Side-chain replacements in a nanobody designed against a DUF6088 family protein

The target is a DUF6088 family protein, or possibly one domain of it, from unclassified Neochlamydia.

Target sequence: MRQSIEIAVKNRIIEQGRGWCFTPMHFSDLGSDTSIRKSLSQLQKQNIIRRLDQGVYDYPKIHDLLSTLPPRFE

Starting nanobody, numbered sequentially along the chain: QVQLQESGGGLVQAGGSLRLSCTVSGRTSNVLLKGWFRQAAGKGREFVAAMMAGDGETYHTDSVKGRFTISKDSAKNTMYLQMNSLKPEDTAVYYCAHLADRYGSSGYEEYNNWGQGTQVTVSS

Co-folded model of the target and the binder:
């Protein structure tokens, strides 16, 4: 049975729940640093997680996203 | 360049239905959230409904829950707001918006894009 490192990373993120902020180090038991970083990049491309800074991500809550929208201006 | 255009607004009697459309032109990568907002005359912007881009999870403000449904057609780059059981208090200009990931896969990208708005008027 094959198991993708990306799937394992995604499952941990879901288990922690929306609002969790994390780095590649939180997944160091799942594979190499390179494979973890690639997995996080892929999950970001799928818009599952948000990048907050270099190497820092979260699994965002809707409220966190809505608070970043500016008022509409003319 | 990303452009959003709403359509489907109009005048409708209370209890009626409308479907709003939001069509996107241009590149849409790195969008985290797609949503509908509204602004009644003399009032501030109000969140109505949103869809998380990654898993499609939807959220609706309490006053529209059960009456409005957000959906999408990815083949047409179109997001919809089905509005049923409309009430006079739903009268507003409706806007669609996209929130982009600041640190997109290709570097620094920050996009908060709004459409031009479409008027919805619900008469009693």
């Amino acid at each position: 049975m094959r198991q993708s490192i990306e799937i394992a990373v995604k499952n941990r993120i879901i288990e922690q729940g929306r609002g969790w902020c994390f780095t590649p180090m939180h997944f160091s038991d799942l594979g190499s640093d390179t494979s973890i970083r690639k997995s996080l990049s892929q999950l970001q491309k799928q818009n599952i997680i948000r990048r907050l800074d270099q190497g820092v991500y979260d699994y965002p809550k809707i409220h966190d996203l809505l608070s970043t929208l500016p008022p509409r201006f003319e | 360049q990303v452009q959003l255009q709403e359509s489907g607004g109009g005048l409708v009697q209370a209890g009626g239905s409308l479907r709003l459309s939001c069509t996107v032109s241009g590149r849409t990568s790195n969008v985290l959230l797609k949503g509908w907002f509204r602004q009644a005359a003399g009032k501030g912007r109000e969140f109505v409904a949103a869809m998380m881009a990654g898993d499609g999870e939807t959220y609706h403000t309490d006053s529209v829950k059960g009456r409005f449904t957000i959906s999408k057609d990815s083949a047409k780059n179109t997001m919809y707001l089905q509005m049923n059981s409309l009430k006079p208090e739903d009268t507003a200009v409706y806007y669609c918006a996209h929130l982009a990931d600041r640190y997109g896969s290709s570097g620094y990208e920050e996009y908060n894009n709004w459409g031009q708005g479409t008027q919805v008027t619900v008469s009693s």

All structures and binding outcomes here are computed predictions, with no experimental measurements behind them.

(1) Summary for Y59T/L99M: a neutral change in predicted binding. In the binder's CDR2, Thr59 rests against target Ile62 as Tyr59 does, and in CDR3, Met99 takes over the contacts of Leu99 with target Leu65 and Leu69. Binder Glu57 also comes up against Ile62. Both new side chains offer nonpolar surface to the same hydrophobic partners, which may be why the pair is tolerated. The starting design remains the running best.

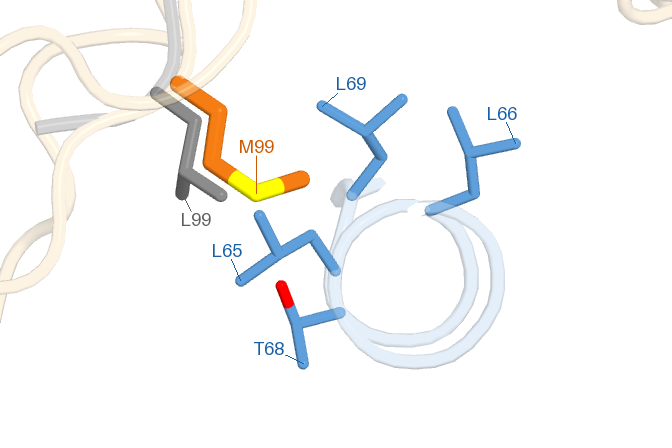
Close-up of L99M with target Leu65, Leu66, Thr68 and Leu69, showing the old side chain in gray, the new one in orange and the target's residues in blue. Throughout, dashed lines are the polar contacts of just the one model drawn; the text counts only contacts that most of the models share.

(2) In the D101T variant, predicted recognition of the target is better. Asp101 in the binder's CDR3 hydrogen-bonds to target Gln44 and the backbone of Arg51, whereas Thr101 has no persistent partner. Elsewhere in the loop, Tyr103 gains a hydrogen bond to target Asp53, Tyr108 replaces Tyr103 against target Leu52, and Glu110 meets target Thr68. Giving up the aspartate's bonds may let CDR3 settle more favorably along the target's strand. D101T is carried forward in the new running best.

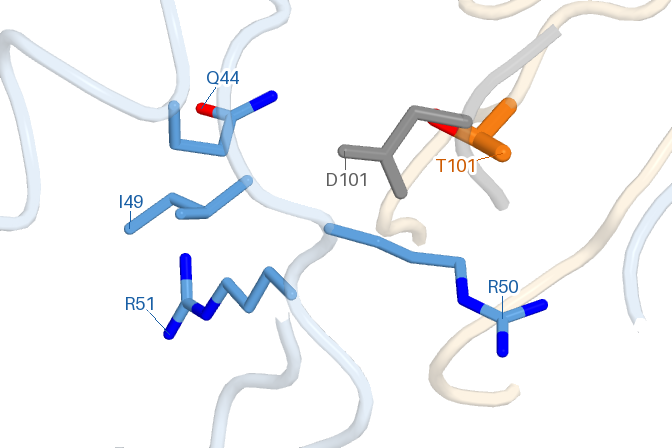
Close-up of D101T with target Gln44, Ile49, Arg50 and Arg51.

(3) Taken on its own, G54A appears to disfavor binding in the model. Gly54 in the binder's CDR2 only grazes target Gln46, Asn47 and Ile48, where a helix gives way to a loop. Ala54 makes fuller contact with Asn47 and Ile48, so the added contact does not account for the decline. Glycine may permit a backbone shape or a close approach that even a methyl group hinders. The running best keeps Gly54.

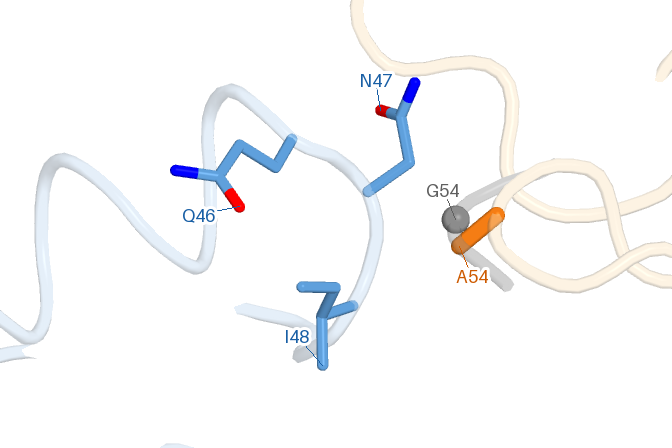
Close-up of G54A with target Gln46, Asn47 and Ile48.

(4) The modelled interface with the target after Y108K is plausibly less stable. The ring of Tyr108 in the binder's CDR3 lies against target Arg50 and Leu52, while Lys108 merely brushes Arg51. Binder Tyr103 also loses its hold on target Asp53, including the hydrogen bond. A flat aromatic ring can cover both an arginine and a leucine; a flexible, positively charged chain probably suits this arginine-bearing strand less well. Tyr108 is retained.

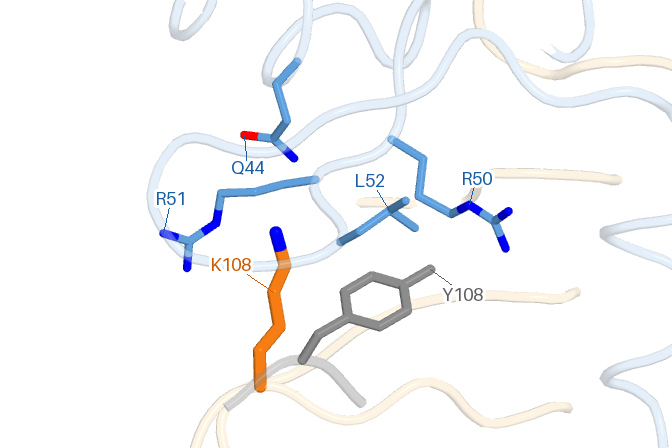
Close-up of Y108K with target Gln44, Arg50, Arg51 and Leu52.

(5) Consider D55N, which tends to worsen predicted binding. Asp55 in the binder's CDR2 forms a salt bridge with Arg18, in a loop of the target. Asn55 is similar in size but uncharged, and makes only glancing contact with target Arg18 and Tyr59. The likely cost is that the salt bridge disappears with no substantial interaction to take its place. The running best is unchanged.

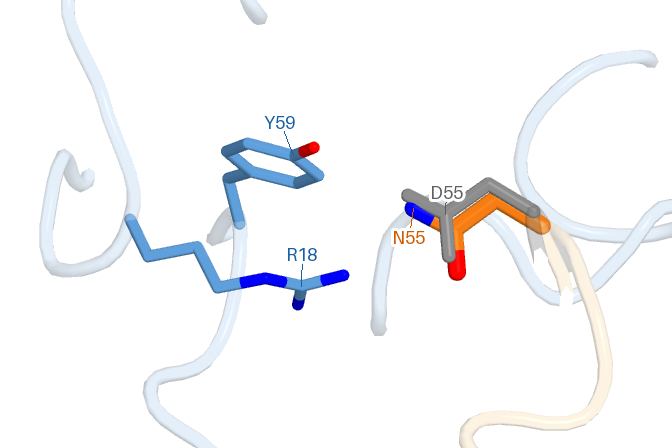
Close-up of D55N with target Arg18 and Tyr59.

(6) Summary for N112S: a neutral change, as computed. Asn112 in the binder's CDR3 sits against target Leu69, which the shorter Ser112 scarcely reaches. Elsewhere, binder Gly54 gains a backbone-to-backbone hydrogen bond with target Asn47, while binder Leu32 loses contact with that residue. Either these shifts balance out or the contact between a polar asparagine and a leucine contributes little to begin with. The replacement is not carried forward.

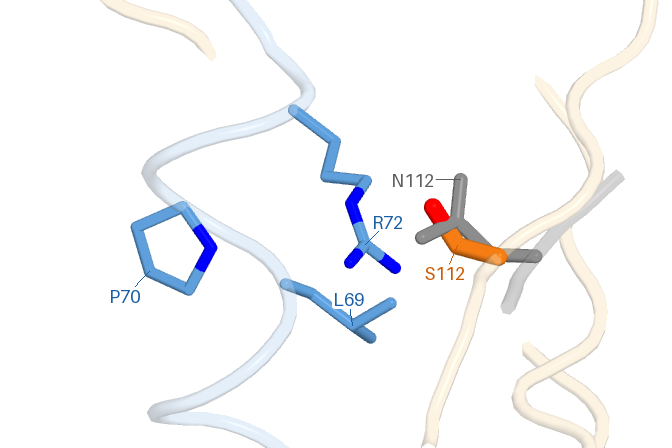
Close-up of N112S with target Leu69, Pro70 and Arg72.

(7) In the G54I/N112S variant, predicted recognition of the target is much poorer. No reliable bound arrangement emerges, so new contacts cannot be assigned. In the running best, binder Gly54 skims target Gln46, Asn47 and Ile48, and binder Asn112 touches target Leu69. Since N112S alone is neutral, suspicion falls on the branched isoleucine in place of glycine, although an effect of the combination cannot be excluded. Neither replacement is kept.

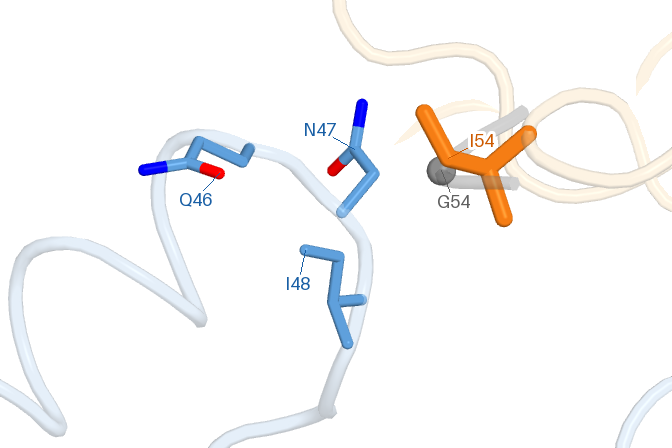
Close-up of G54I with target Gln46, Asn47 and Ile48.

(8) Taken together, G54F/Y59W appears to disfavor computed binding. Both replacements lie in the binder's CDR2. Phe54 reaches target Ile14 and Ile48, well beyond the light contact of glycine, and Trp59 keeps the tyrosine's contact with target Ile62. In CDR3, Tyr103 loses its hydrogen bond to target Asp53. The hydrophobic pairings look reasonable and do not explain the result. A penalty for replacing Gly54 would agree with G54A, but the two changes are not separated here. The running best stands.

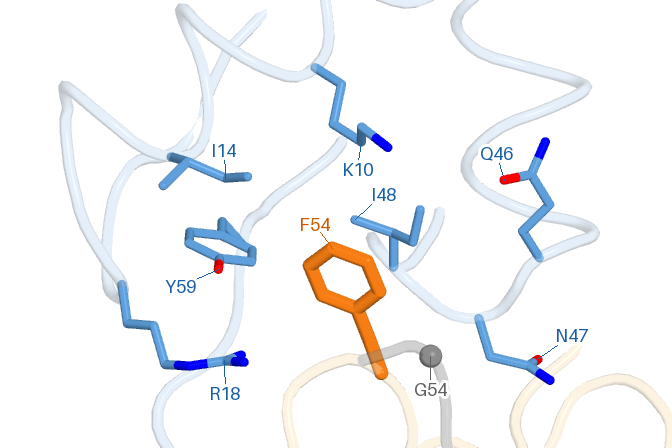
Close-up of G54F with nearby target residues, including Ile14, Gln46, Asn47 and Ile48.

(9) The modelled interface with the target after E110T is plausibly as stable as before. Glu110 in the binder's CDR3 leans on target Thr68, whereas Thr110 has only faint contact with Thr68 and Arg50. Binder Tyr108 gains contact with target Asp53, while Tyr103 loses both its hydrogen bond to Asp53 and its contact with Arg51. Binder Leu32 also parts from target Asn47. The unchanged outcome suggests that neither the glutamate nor that hydrogen bond is indispensable. The running best keeps Glu110.

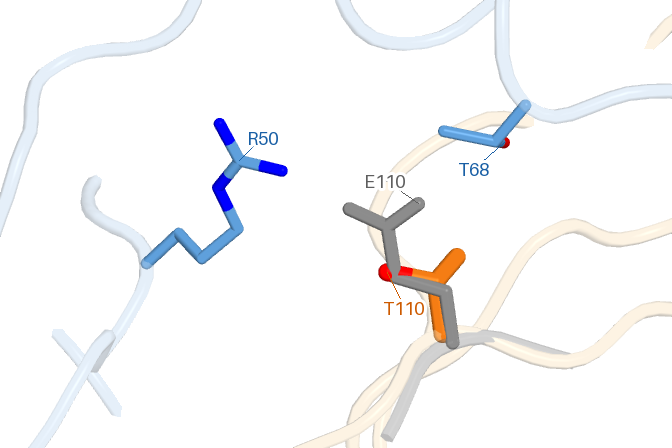
Close-up of E110T with target Arg50 and Thr68.

(10) Consider L33N, which worsens predicted binding greatly. Leu33 in the binder's CDR1 nestles against Ile62, Leu65 and Leu66, a hydrophobic helical surface of the target. With Asn33, the model yields no trustworthy complex. Asparagine is close to leucine in size, but its amide needs hydrogen-bonding partners that these aliphatic side chains cannot supply. The result points to Leu33 as a hydrophobic anchor, and it is retained.

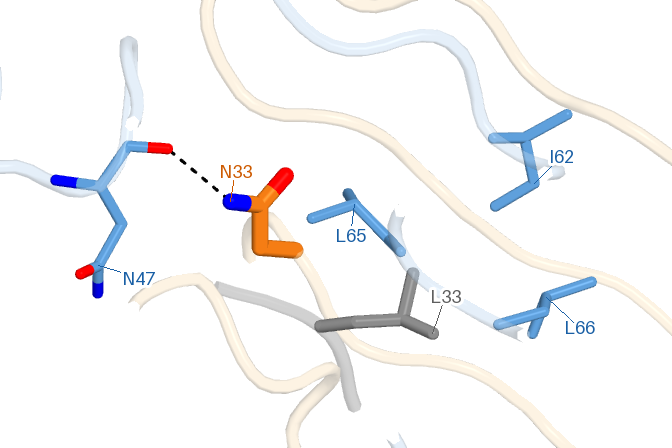
Close-up of L33N with target Asn47, Ile62, Leu65 and Leu66.

(11) Summary for G54R: a large predicted setback. The slight contact of binder Gly54 with target Gln46, Asn47 and Ile48 gives way to a complex too uncertain to interpret. Arginine brings a long side chain and a positive charge to a spot where none of these neighbors is acidic. Because uncharged replacements also fare poorly, crowding or the loss of glycine's backbone freedom is a likelier common cause than charge. Gly54 stays.

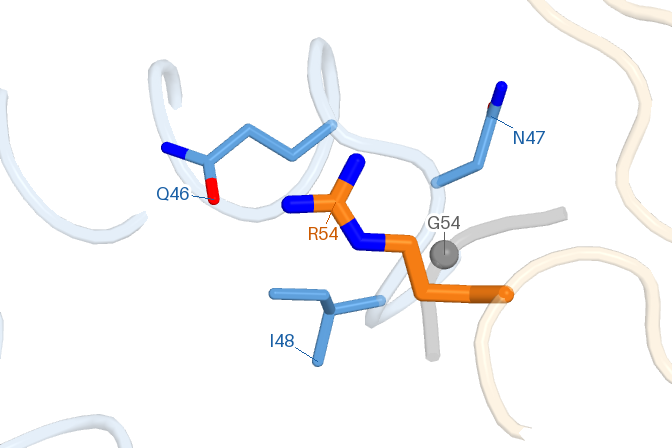
Close-up of G54R with target Gln46, Asn47 and Ile48.

(12) In the N112L variant, modelled recognition of the target is poorer. Leu112 keeps the asparagine's contact with target Leu69 and adds Pro70. In the binder's CDR2, Glu57 gains close contact with target Arg18, and Tyr59 with target His63 and Leu66. In CDR3, however, Tyr103 loses side-by-side contact with target Asp53, and Glu110 leaves target Thr68. Given that the smaller serine is tolerated, leucine may improve its local fit at the expense of the rest of CDR3. Asn112 is retained.

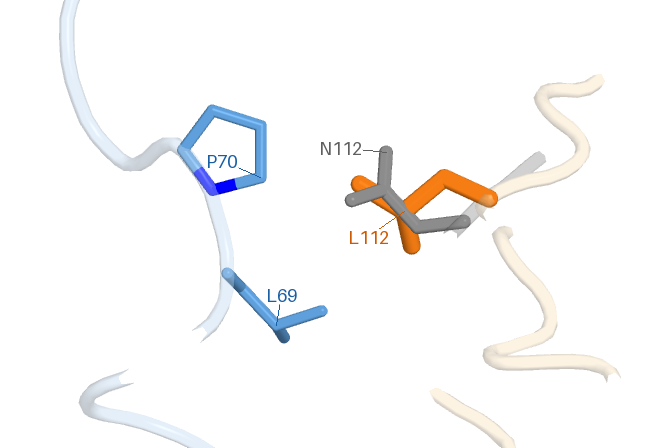
Close-up of N112L with target Leu69 and Pro70.

(13) Taken on its own, G54M appears to disfavor predicted binding strongly. Where the Gly54 binder passes lightly over target Gln46, Asn47 and Ile48, the Met54 binder cannot be placed on the target with any certainty. Methionine is uncharged, unbranched and flexible, so the result strengthens the inference that having a side chain here is itself the difficulty. The running best is unchanged.

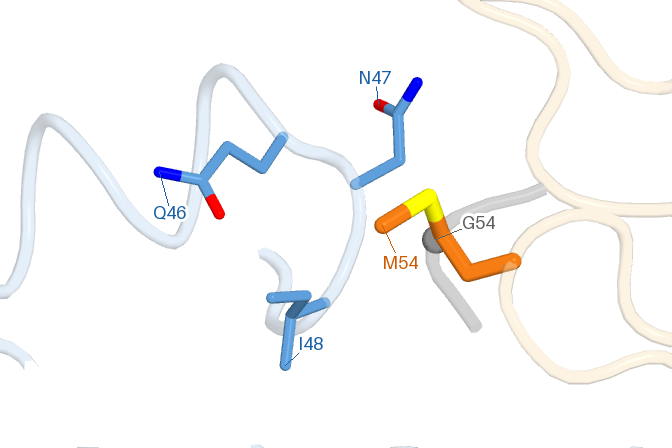
Close-up of G54M with target Gln46, Asn47 and Ile48.

(14) The modelled interface with the target after M52F/D55L is plausibly much more stable. In the binder's CDR2, Phe52 presents a rigid ring to the same target residues that Met52 contacts: Arg18, Ile62 and Leu65. Leu55 gives up the aspartate's salt bridge with Arg18 and settles against target Ile14 and Ile48. Unlike the asparagine of D55N, it supplies hydrophobic contact in exchange for the lost charge pair. Better burial of nonpolar surface is a reasonable explanation, but neither replacement is tested alone, so the credit belongs to the pair. Both join D101T in the new running best.

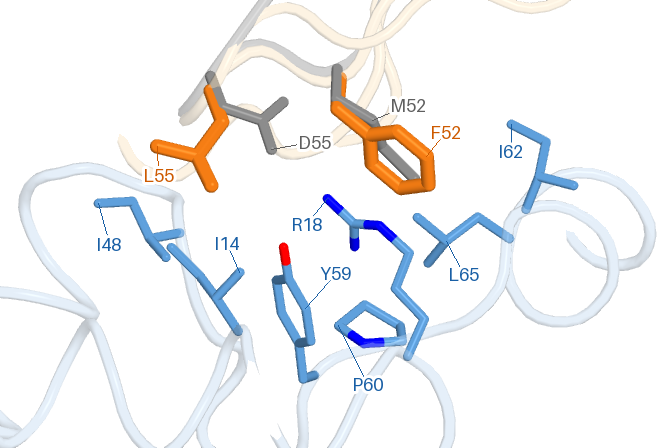
Close-up of M52F/D55L with nearby target residues, including Ile14, Arg18, Ile48, Ile62 and Leu65.

(15) Consider N30G, which tends to improve predicted binding. In the running best, Asn30 in the binder's CDR1 hydrogen-bonds to target Gln44; Gly30 lacks this bond and just skims target Asn47. The contacts alone do not explain the gain. Glycine may relax the loop leading into binder Val31, Leu32 and Leu33, and an exposed hydrogen bond can be worth little when water competes for it. N30G is carried forward in the new running best.

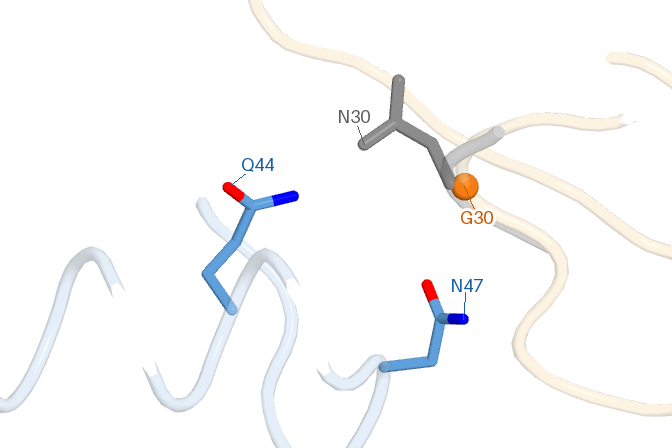
Close-up of N30G with target Gln44 and Asn47.

(16) Summary for G54I: a predicted setback. In this background a bound arrangement is obtained, with binder Ile54 pressing on target Asn47 and Ile48, which glycine only grazes. The neighboring Leu55 loses target Ile48 and meets target Tyr59 instead. In the binder's framework, Arg45 gains contact with target Phe73, and Phe47 with target Ile62. Ile54 seems to compete with Leu55 for Ile48, which may add to the general cost of replacing this glycine. The running best keeps Gly54.

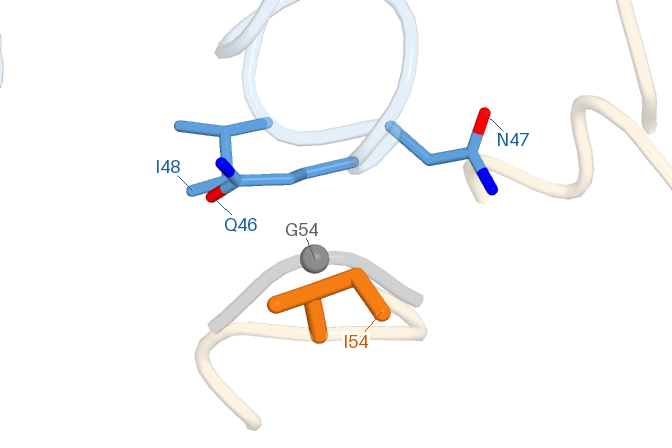
Close-up of G54I with target Gln46, Asn47 and Ile48.

(17) In the L32R/Y108R variant, predicted recognition of the target is far poorer. In the running best, Leu32 of CDR1 fits against target Asn47, Arg50 and Leu65, while Tyr108 of CDR3 lies on target Arg50 and Leu52 and hydrogen-bonds to Arg50. With both arginines present, no dependable binding geometry is found. Each exchanges nonpolar surface for a positive charge near target Arg50, so repulsion and lost contact are plausible causes, consistent with Y108K. Their separate shares are unknown, and neither is kept.

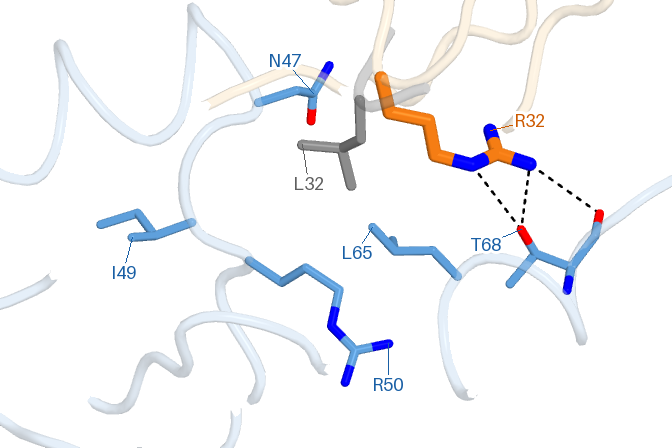
Close-up of L32R with target Asn47, Ile49, Arg50, Leu65 and Thr68.

The overall best is variant 15, which carries N30G/M52F/D55L/D101T. It is predicted to bind far better than the starting design, and its interface is modelled with confidence.

Final sequence: QVQLQESGGGLVQAGGSLRLSCTVSGRTSGVLLKGWFRQAAGKGREFVAAMFAGLGETYHTDSVKGRFTISKDSAKNTMYLQMNSLKPEDTAVYYCAHLATRYGSSGYEEYNNWGQGTQVTVSS

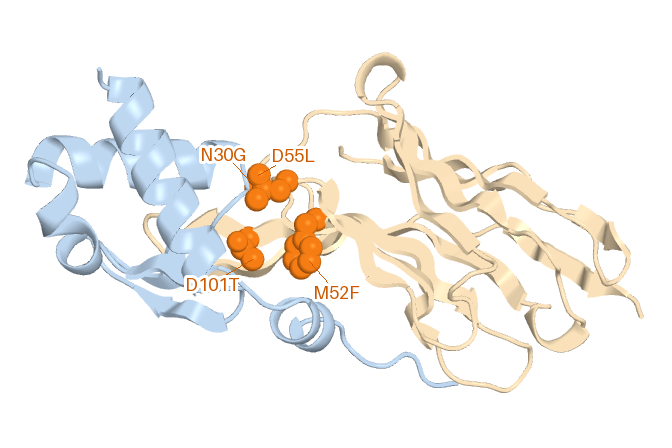
The whole final complex, with the target in pale blue, the binder in pale orange and the side chains that differ from the start as orange spheres.

Against this target, the predictions favor nonpolar coverage of Ile62, Leu65, Leu66 and Leu69. The binder provides it through Leu32, Leu33, Phe52, Tyr59 and Leu99, with framework Phe37, Phe47 and Trp114. Phe52 and Leu55 are favored as a pair, with Leu55 extending the coverage to target Ile14 and Ile48. Along the target's strand from Arg50 to Asp53, the preferred design places the aromatic rings of Tyr103 and Tyr108. Its polar links include a salt bridge from binder Glu57 to target Arg18 and hydrogen bonds from the Val31 backbone to target Asn47 and from Arg45 to the backbone of target Pro70, although these binder positions are not varied.

The predictions also favor glycine at binder positions 30 and 54 and threonine over aspartate at 101, even where hydrogen bonds are sacrificed. They tolerate Thr110, Ser112 and the Thr59/Met99 pair without gain. They argue against every side chain tried at 54, a polar amide at 33, leucine at 112, positive charges near target Arg50, and removing the charge at 55 without supplying hydrophobic contact in return.